The target was prefoldin subunit alpha from Nitrososphaerota.

Target sequence: MPLLEVWAMATREQLARAVAELQIIEQIVNEFQLRIATLDAALREHENAISIIEEMKRSGGGMEVLIPIGGGNFVHGTITSTEKMEVSVGAGVVVTKSLEEGHQIILKRKDELVRVKEAYLQRLQEHLNRAAELRRLLESARTE

Starting minibinder sequence: SKKELLIEAFKAALKIFTPEQREEFEELMKKNPDADDKEFEKIIKKFIAKLFEEFDEEAEKILQ

Predicted starting complex, target first:
Amino acid sequence: MPLLEVWAMATREQLARAVAELQIIEQIVNEFQLRIATLDAALREHENAISIIEEMKRSGGGMEVLIPIGGGNFVHGTITSTEKMEVSVGAGVVVTKSLEEGHQIILKRKDELVRVKEAYLQRLQEHLNRAAELRRLLESARTE
Amino acid sequence: SKKELLIEAFKAALKIFTPEQREEFEELMKKNPDADDKEFEKIIKKFIAKLFEEFDEEAEKILQ
Repeated sequence: MPLLEVWAMATREQLARAVAELQIIEQIVNEFQLRIATLDAALREHENAISIIEEMKRSGGGMEVLIPIGGGNFVHGTITSTEKMEVSVGAGVVVTKSLEEGHQIILKRKDELVRVKEAYLQRLQEHLNRAAELRRLLESARTE
Repeated sequence: SKKELLIEAFKAALKIFTPEQREEFEELMKKNPDADDKEFEKIIKKFIAKLFEEFDEEAEKILQ
């Protein structure tokens, strides 16, 4: 009788720790997912910029583009010069670069973002694996 | 013992992180032995944010 009561109390404590640990891991997972979503948005922007630069190199200009004017609205424009571009260097400052120099800068930034995202994804997966273990433990206790 | 449960649960969750990060958490708890539940939750949230510091710094440099 006393051993069964001690064993039952230890089991309840073990399950309470699993629930608490799972809740904390879910907070950590949410932090990773928010950061990954931000990186994905930035990656899409860089990929779009690269696509436009590559078309400028291929066509030599004269191509029609949509120019964002705010609020999700666009006007039609034409690329008139393909020799130079303005590259952001932070703090609202841009620097004039050759098209090829700008292309390489943006490619490098995209590659750096991919590496950061991959680091976040690796850590996220480790926490998701632990969360899955805890959910299986809790589910098996429930089916008893 | 709710505070004790959460401390042990957080230590278990930190096993995926480095021993230095786990030790840092234990030192932080030693410095705040009388933290109430509300203050303790703030400590946990702040410490979770700190775990991302290295990655956040790298991303910030790229994104400006």

Every structure and every change in binding described here was predicted by computation, and none was measured.

With Leu63Asn, predicted binding came out about equal to that of the starting design, the first baseline. Near the binder's C-terminus, leucine had rested against target Leu113, whereas asparagine only grazed that residue, Ala42 and His46. Since a nonpolar contact faded at no clear cost, it probably contributed little. The baseline kept its leucine.

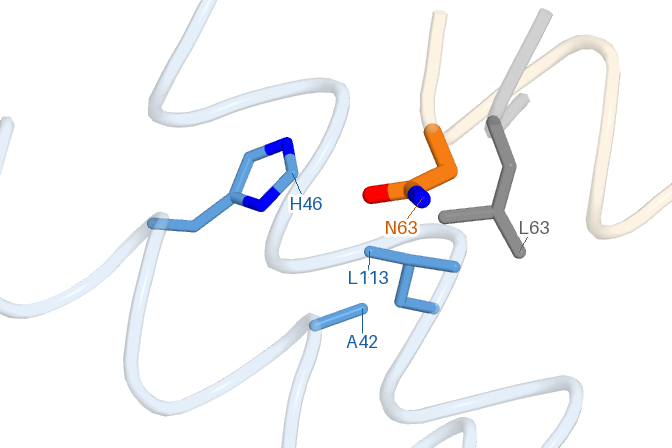
Leu63Asn near target Ala42, His46 and Leu113, with the old side chain in gray, the new one in orange and target residues in blue. Dashes in these pictures mark polar contacts in a single prediction; a bond that most other predictions lack is treated as absent in the text.

Phe55Met likely made the binder tighter than the baseline. In the binder's third helix, phenylalanine had lain against target Ala119 and Tyr120. Methionine gave up Ala119 but stayed against Tyr120, and its backbone formed a hydrogen bond to that tyrosine. A flexible, nonpolar side chain may have let the helix settle more comfortably than a rigid ring did. This variant became the baseline.

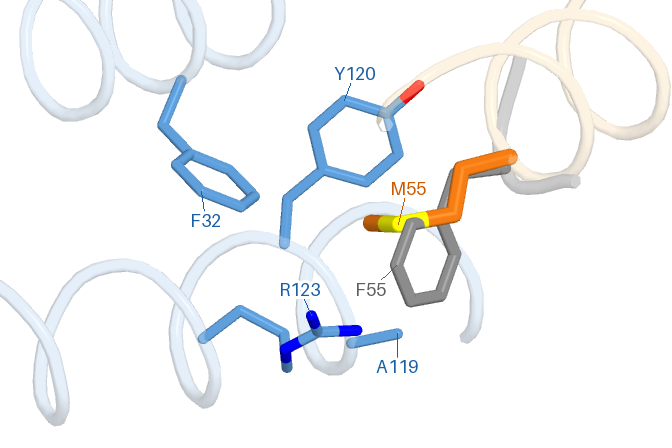
Phe55Met with target Phe32, Ala119, Tyr120 and Arg123.

The Asp56Ile + Gln64Trp form was predicted to grip the target far less tightly. Binder Asp56 had formed a salt bridge with target Arg35 and hydrogen bonds with Tyr120, while the terminal Gln64 had hydrogen-bonded to target Ser88 and the backbone of Gly90. The variant could not be placed reliably on the target, so its new contacts were unknown. Isoleucine cannot form a salt bridge, which suggested one cause, but the tryptophan could also have been responsible. Neither swap was kept.

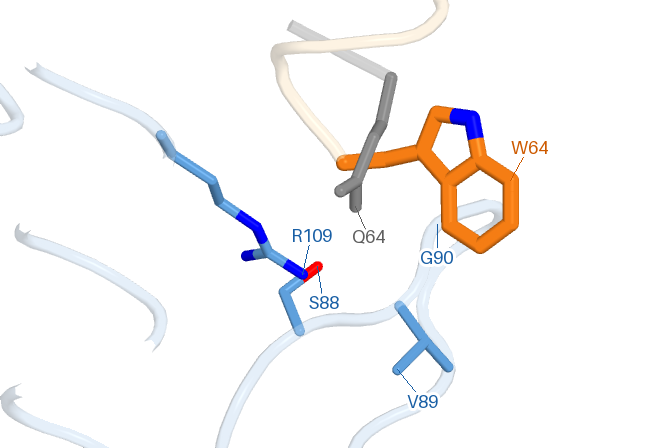
Gln64Trp with target Ser88, Val89, Gly90 and Arg109.

Following Glu58Arg + Leu63Phe, the target was expected to be bound worse than by the baseline. Binder residue 58 still met target Val116, but its charge was now positive and lay close to target Arg115. Phe63 retained the contact with target Leu113 and also reached Thr38 and Ala42. Repulsion between the arginines plausibly outweighed the extra packing, although the swaps were not separated. Both were dropped.

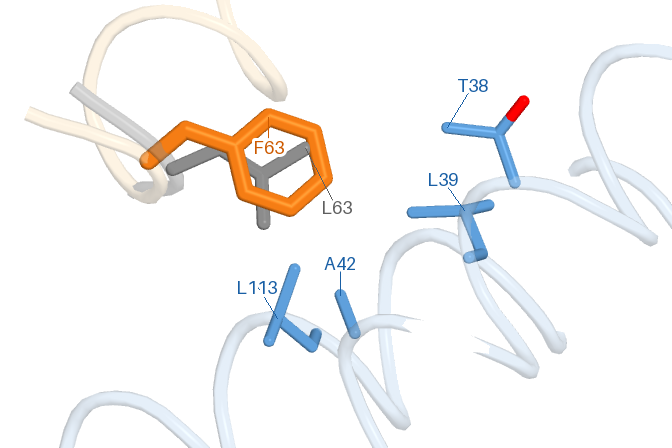
Leu63Phe with target Thr38, Leu39, Ala42 and Leu113.

With Met55His + Asp56Trp, computed binding came out weaker. His55 still touched target Tyr120 but lacked the backbone hydrogen bond. Trp56 spread across target Arg35, Thr38, Leu39 and Tyr120, at the expense of the aspartate's salt bridge and hydrogen bonds. Farther along the helix, binder Glu58 and Leu63 lost their contacts. Broader coverage apparently did not make up for the lost interactions, and the baseline stood.

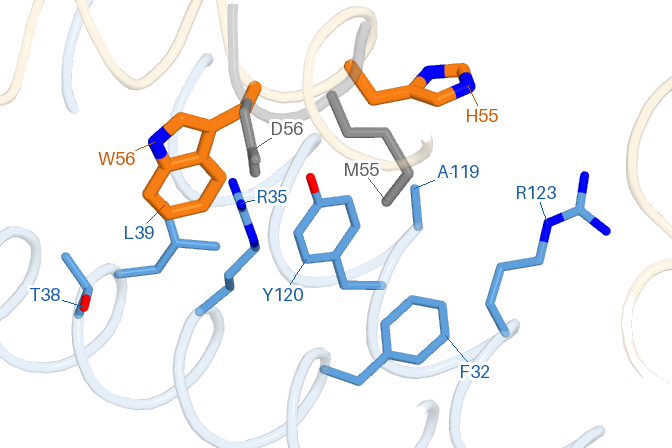
Met55His + Asp56Trp with target Phe32, Arg35, Thr38, Leu39, Ala119, Tyr120 and Arg123.

Ile16Met likely produced a tighter binder. At the end of the binder's first helix, isoleucine had contacted target Glu126 and His127. Methionine kept both, reached Arg130 and made a backbone hydrogen bond to Arg123. Charged side chains have nonpolar stems, and a long, unbranched residue may have fitted along them more easily. Met16 joined Met55 in the baseline.

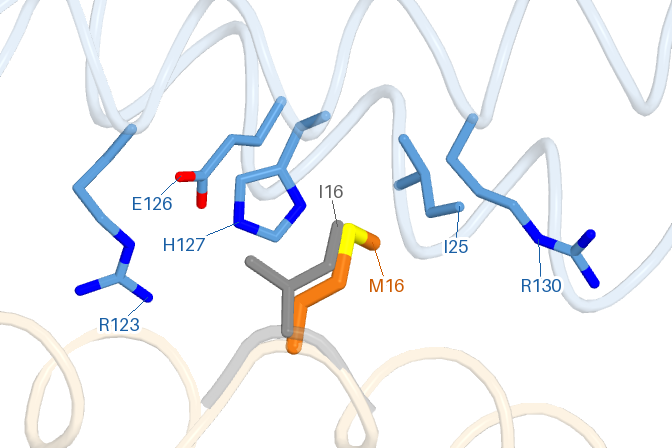
Ile16Met with target Ile25, Arg123, Glu126, His127 and Arg130.

The Ala9Trp form gripped the target far less tightly in the prediction. Ala9, in the binder's first helix, had sat against target Ala20 and Glu21, while tryptophan met Ala20 and Ile24. Binder Phe10 lost target Ile24, and binder Met16 exchanged Glu126 and Arg130 for Ile28. These shifts suggested that the ring had displaced the helix at a point where there was room for little more than a methyl group. Alanine stayed.

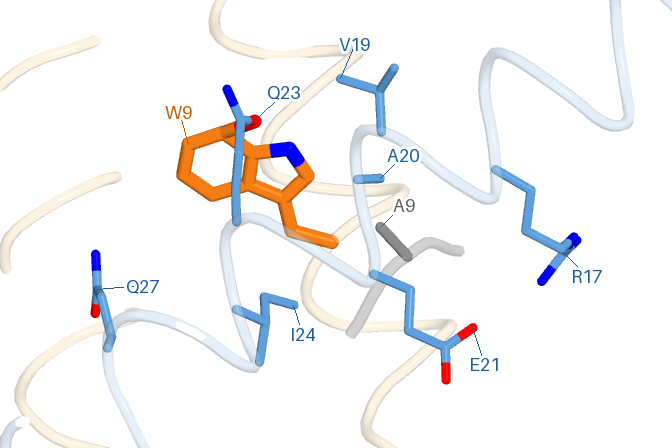
Ala9Trp with target Arg17, Val19, Ala20, Glu21, Gln23, Ile24 and Gln27.

Following Ala13Asn, the target was predicted to be bound worse. One turn beyond binder position 9, alanine had rested on target Ile24, but asparagine made only glancing contact with Glu21 and Ile25. Binder Ala12, Met16 and Phe17 also lost contacts. A polar amide was probably a poor match for a surface formed largely by isoleucines, and the swap was discarded.

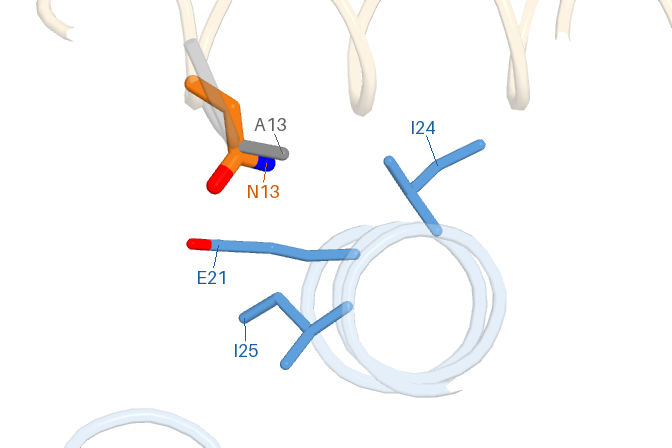
Ala13Asn with target Glu21, Ile24 and Ile25.

With Ala13Val + Ile44Met, modelled binding came out stronger. Where alanine had reached only target Ile24, valine fitted against Glu21, Ile24 and Ile25. Binder residue 44, in the third helix, had no lasting contact with the target before or after. Better nonpolar filling by valine was therefore the more natural explanation, though an indirect effect of methionine could not be excluded. Both swaps entered the baseline.

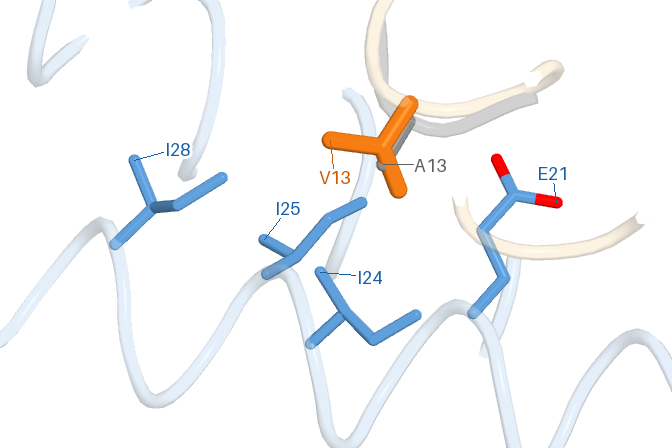
Ala13Val with target Glu21, Ile24, Ile25 and Ile28.

Ala12Val + Ile62Pro likely left the binder neither tighter nor looser. Val12 firmed up a faint contact with target Glu21. Proline, which tends to disrupt helices, gave up the contacts that Ile62 had made with target Arg109, Glu112 and Leu113. Nearby contacts rearranged, with binder Ala59 meeting target Val116 and binder Leu63 moving from Leu113 to Arg115. Either gains and losses cancelled or this end of the helix mattered little. The baseline was unchanged.

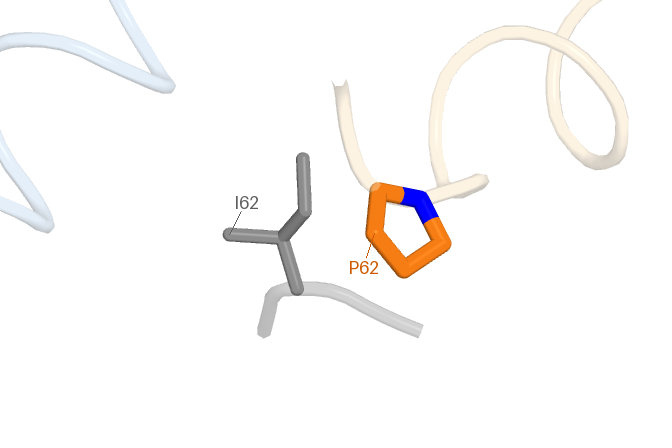
Ile62Pro, with the old binder laid onto the new pose and no target residue close enough to be drawn.

The Leu5Ile + Ile62Phe form was expected to grip the target about as tightly as the baseline. Early in the binder's first helix, Ile5 kept target Ala16 and Arg17 but lost Ala20. Phe62 kept target Glu112 and Leu113 and traded Arg109 for Val116, which binder Glu58 no longer touched. These nonpolar replacements seemed mostly to redistribute contacts, and neither was adopted.

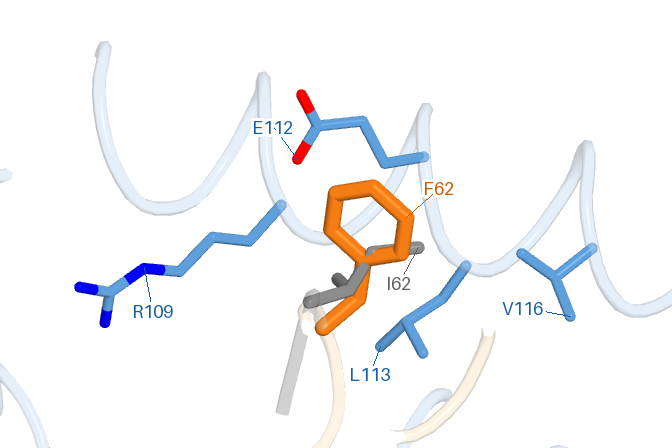
Ile62Phe with target Arg109, Glu112, Leu113 and Val116.

Following Ala9His, the target was predicted to be bound far worse. Histidine lay against target Arg17 and Glu21 and lost the alanine's contact with Ala20. Although smaller and more polar than tryptophan, it too put a ring where the helices approached closely, which pointed to size as the shared problem. Ala9 was retained.

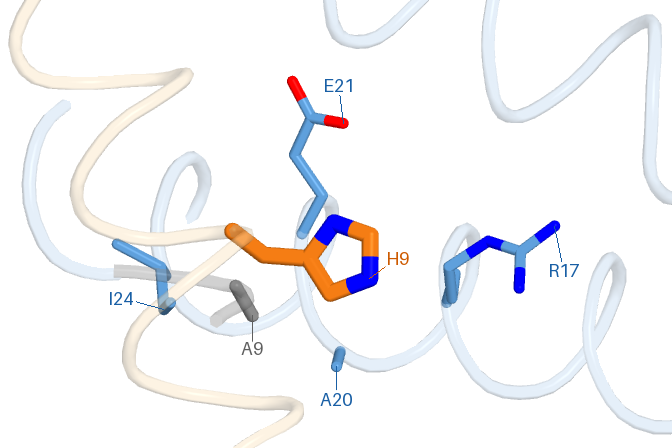
Ala9His with target Arg17, Ala20, Glu21 and Ile24.

With Phe10Leu + Phe52His, predicted binding came out weaker. Leu10 preserved the contact with target Ile24. In the binder's third helix, Phe52 had covered target Glu31, Phe32 and Arg35; histidine kept only Phe32 of these and gained a hydrogen bond to Arg123. Binder Phe17 and Ile48 also lost contacts, and Met55 lost its backbone hydrogen bond. The smaller, more polar ring at position 52 was the likelier cause, though it was not tested alone. Both swaps were set aside.

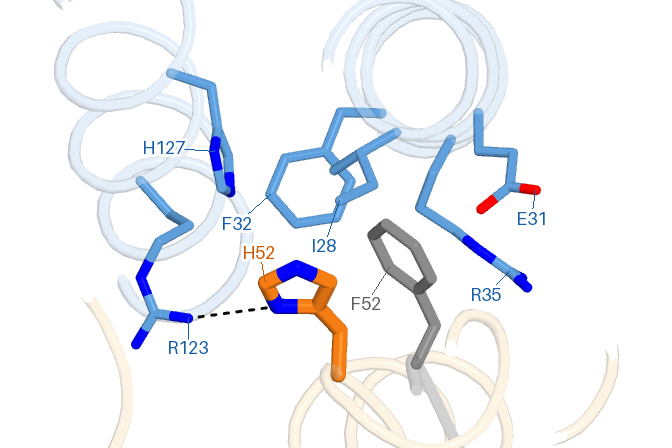
Phe52His with target Ile28, Glu31, Phe32, Arg35, Arg123 and His127.

Val13Ser likely made the binder far looser. Valine had nestled among target Glu21, Ile24 and Ile25, whereas serine merely brushed the first two, and binder Leu5 slipped off target Ala20. This single swap showed that valine mattered in the baseline. Together with the asparagine variant, it suggested that the site needed nonpolar bulk. Val13 remained.

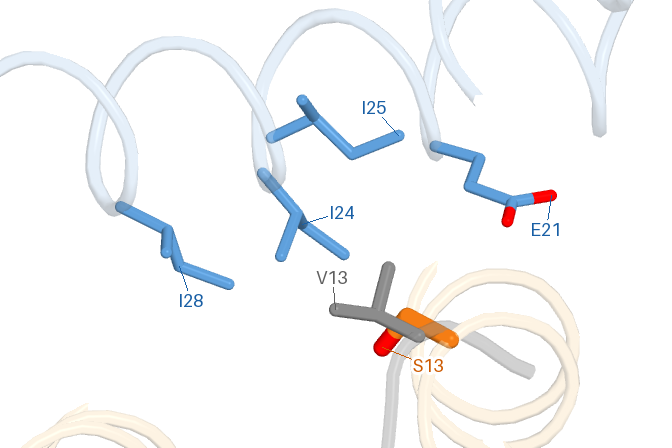
Val13Ser with target Glu21, Ile24, Ile25 and Ile28.

The Ala12Ser + Ile62Lys form was predicted to grip the target more tightly. Ser12 made fuller contact with target Glu21 than alanine had. Lys62 abandoned the isoleucine's packing and only skimmed target Glu112 and Val116. Elsewhere, binder Met44, Phe52 and Leu63 gained target Ile24, Ile28 and Glu112, respectively, while Ile48, Glu58 and Gln64 lost contacts. A hydroxyl and a positive charge could each suit a nearby glutamate, but neither formed a hydrogen bond or salt bridge in the model, so the contacts did not clearly explain the gain. The pair was carried into the baseline.

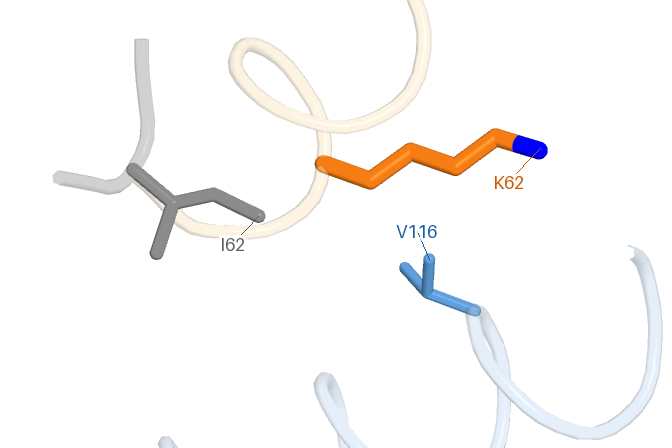
Ile62Lys near target Val116, with the old binder laid onto the new pose.

Following Phe10Met, the target was expected to be bound about as well as by the baseline. Methionine leaned on target Ile24 just as phenylalanine had. Binder Ile48 regained target Gln27, while binder Met16 lost its backbone hydrogen bond to Arg123. An aromatic ring thus seemed unnecessary for covering Ile24, but with no clear gain, Phe10 stayed.

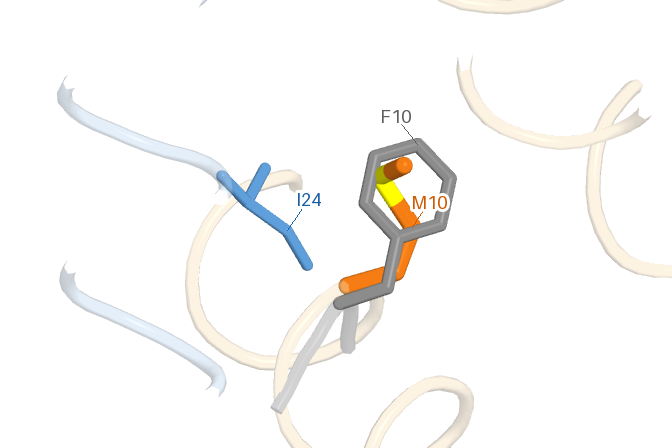
Phe10Met with target Ile24.

With Ala9His, now made on the updated baseline, computed binding came out far weaker. Histidine again exchanged target Ala20 for Arg17, and this time it hydrogen-bonded to Glu21 and the backbone of Arg17. However, binder Leu5, Met16 and Phe17 lost target Ala20, Arg130 and Ile28, respectively. New hydrogen bonds apparently could not compensate for unseating the helix, and the swap was dropped.

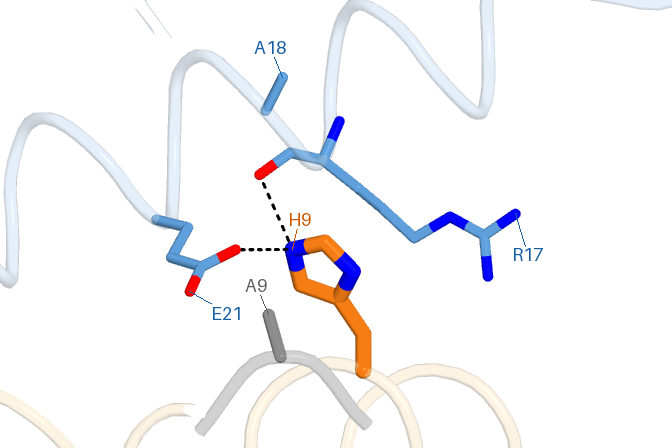
Ala9His with target Arg17, Ala18 and Glu21, with the old binder laid onto the new pose.

The best design overall carried Ala12Ser + Ala13Val + Ile16Met + Ile44Met + Phe55Met + Ile62Lys. It was predicted to bind far better than the starting design, and its interface was modelled with confidence.

Final sequence: SKKELLIEAFKSVLKMFTPEQREEFEELMKKNPDADDKEFEKIMKKFIAKLFEEMDEEAEKKLQ

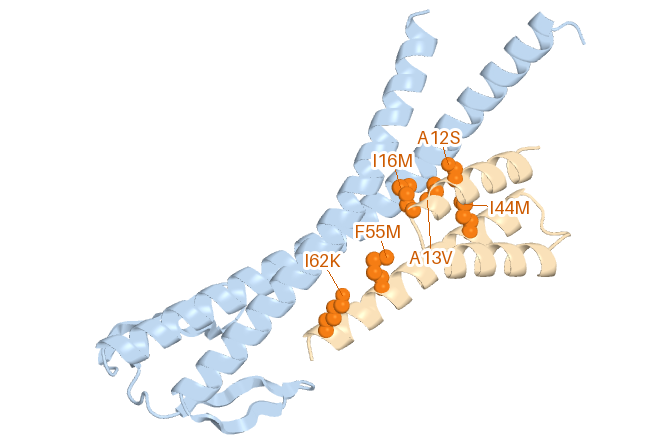
The whole final complex, with the target in pale blue, the binder in pale orange and the side chains that differ from the start as orange spheres.

For this target, the predictions favored a first helix seated closely along target Ala20, Glu21, Ile24 and Ile25. That meant a tiny side chain at binder position 9 and a compact nonpolar one, valine, at 13. Position 10 accepted phenylalanine or methionine against target Ile24, and methionine was preferred to isoleucine at 16, beside target Arg123, His127 and Arg130.

In the binder's third helix, the predictions favored methionine over phenylalanine at 55, where it finally rested on target Phe32. They also supported keeping Phe52 over target Ile28 and Phe32, and Asp56 paired with target Arg35 and Tyr120, although these two were only changed alongside other swaps. Binder positions 62 and 63 appeared more tolerant, and the separate contributions of Ser12, Met44 and Lys62 remained unknown.

The clearest things to avoid were rings at binder position 9 and polar side chains at 13. With less certainty, the predictions also argued against histidine at 52, loss of the acid at 56, and a positive charge at 58 next to target Arg115.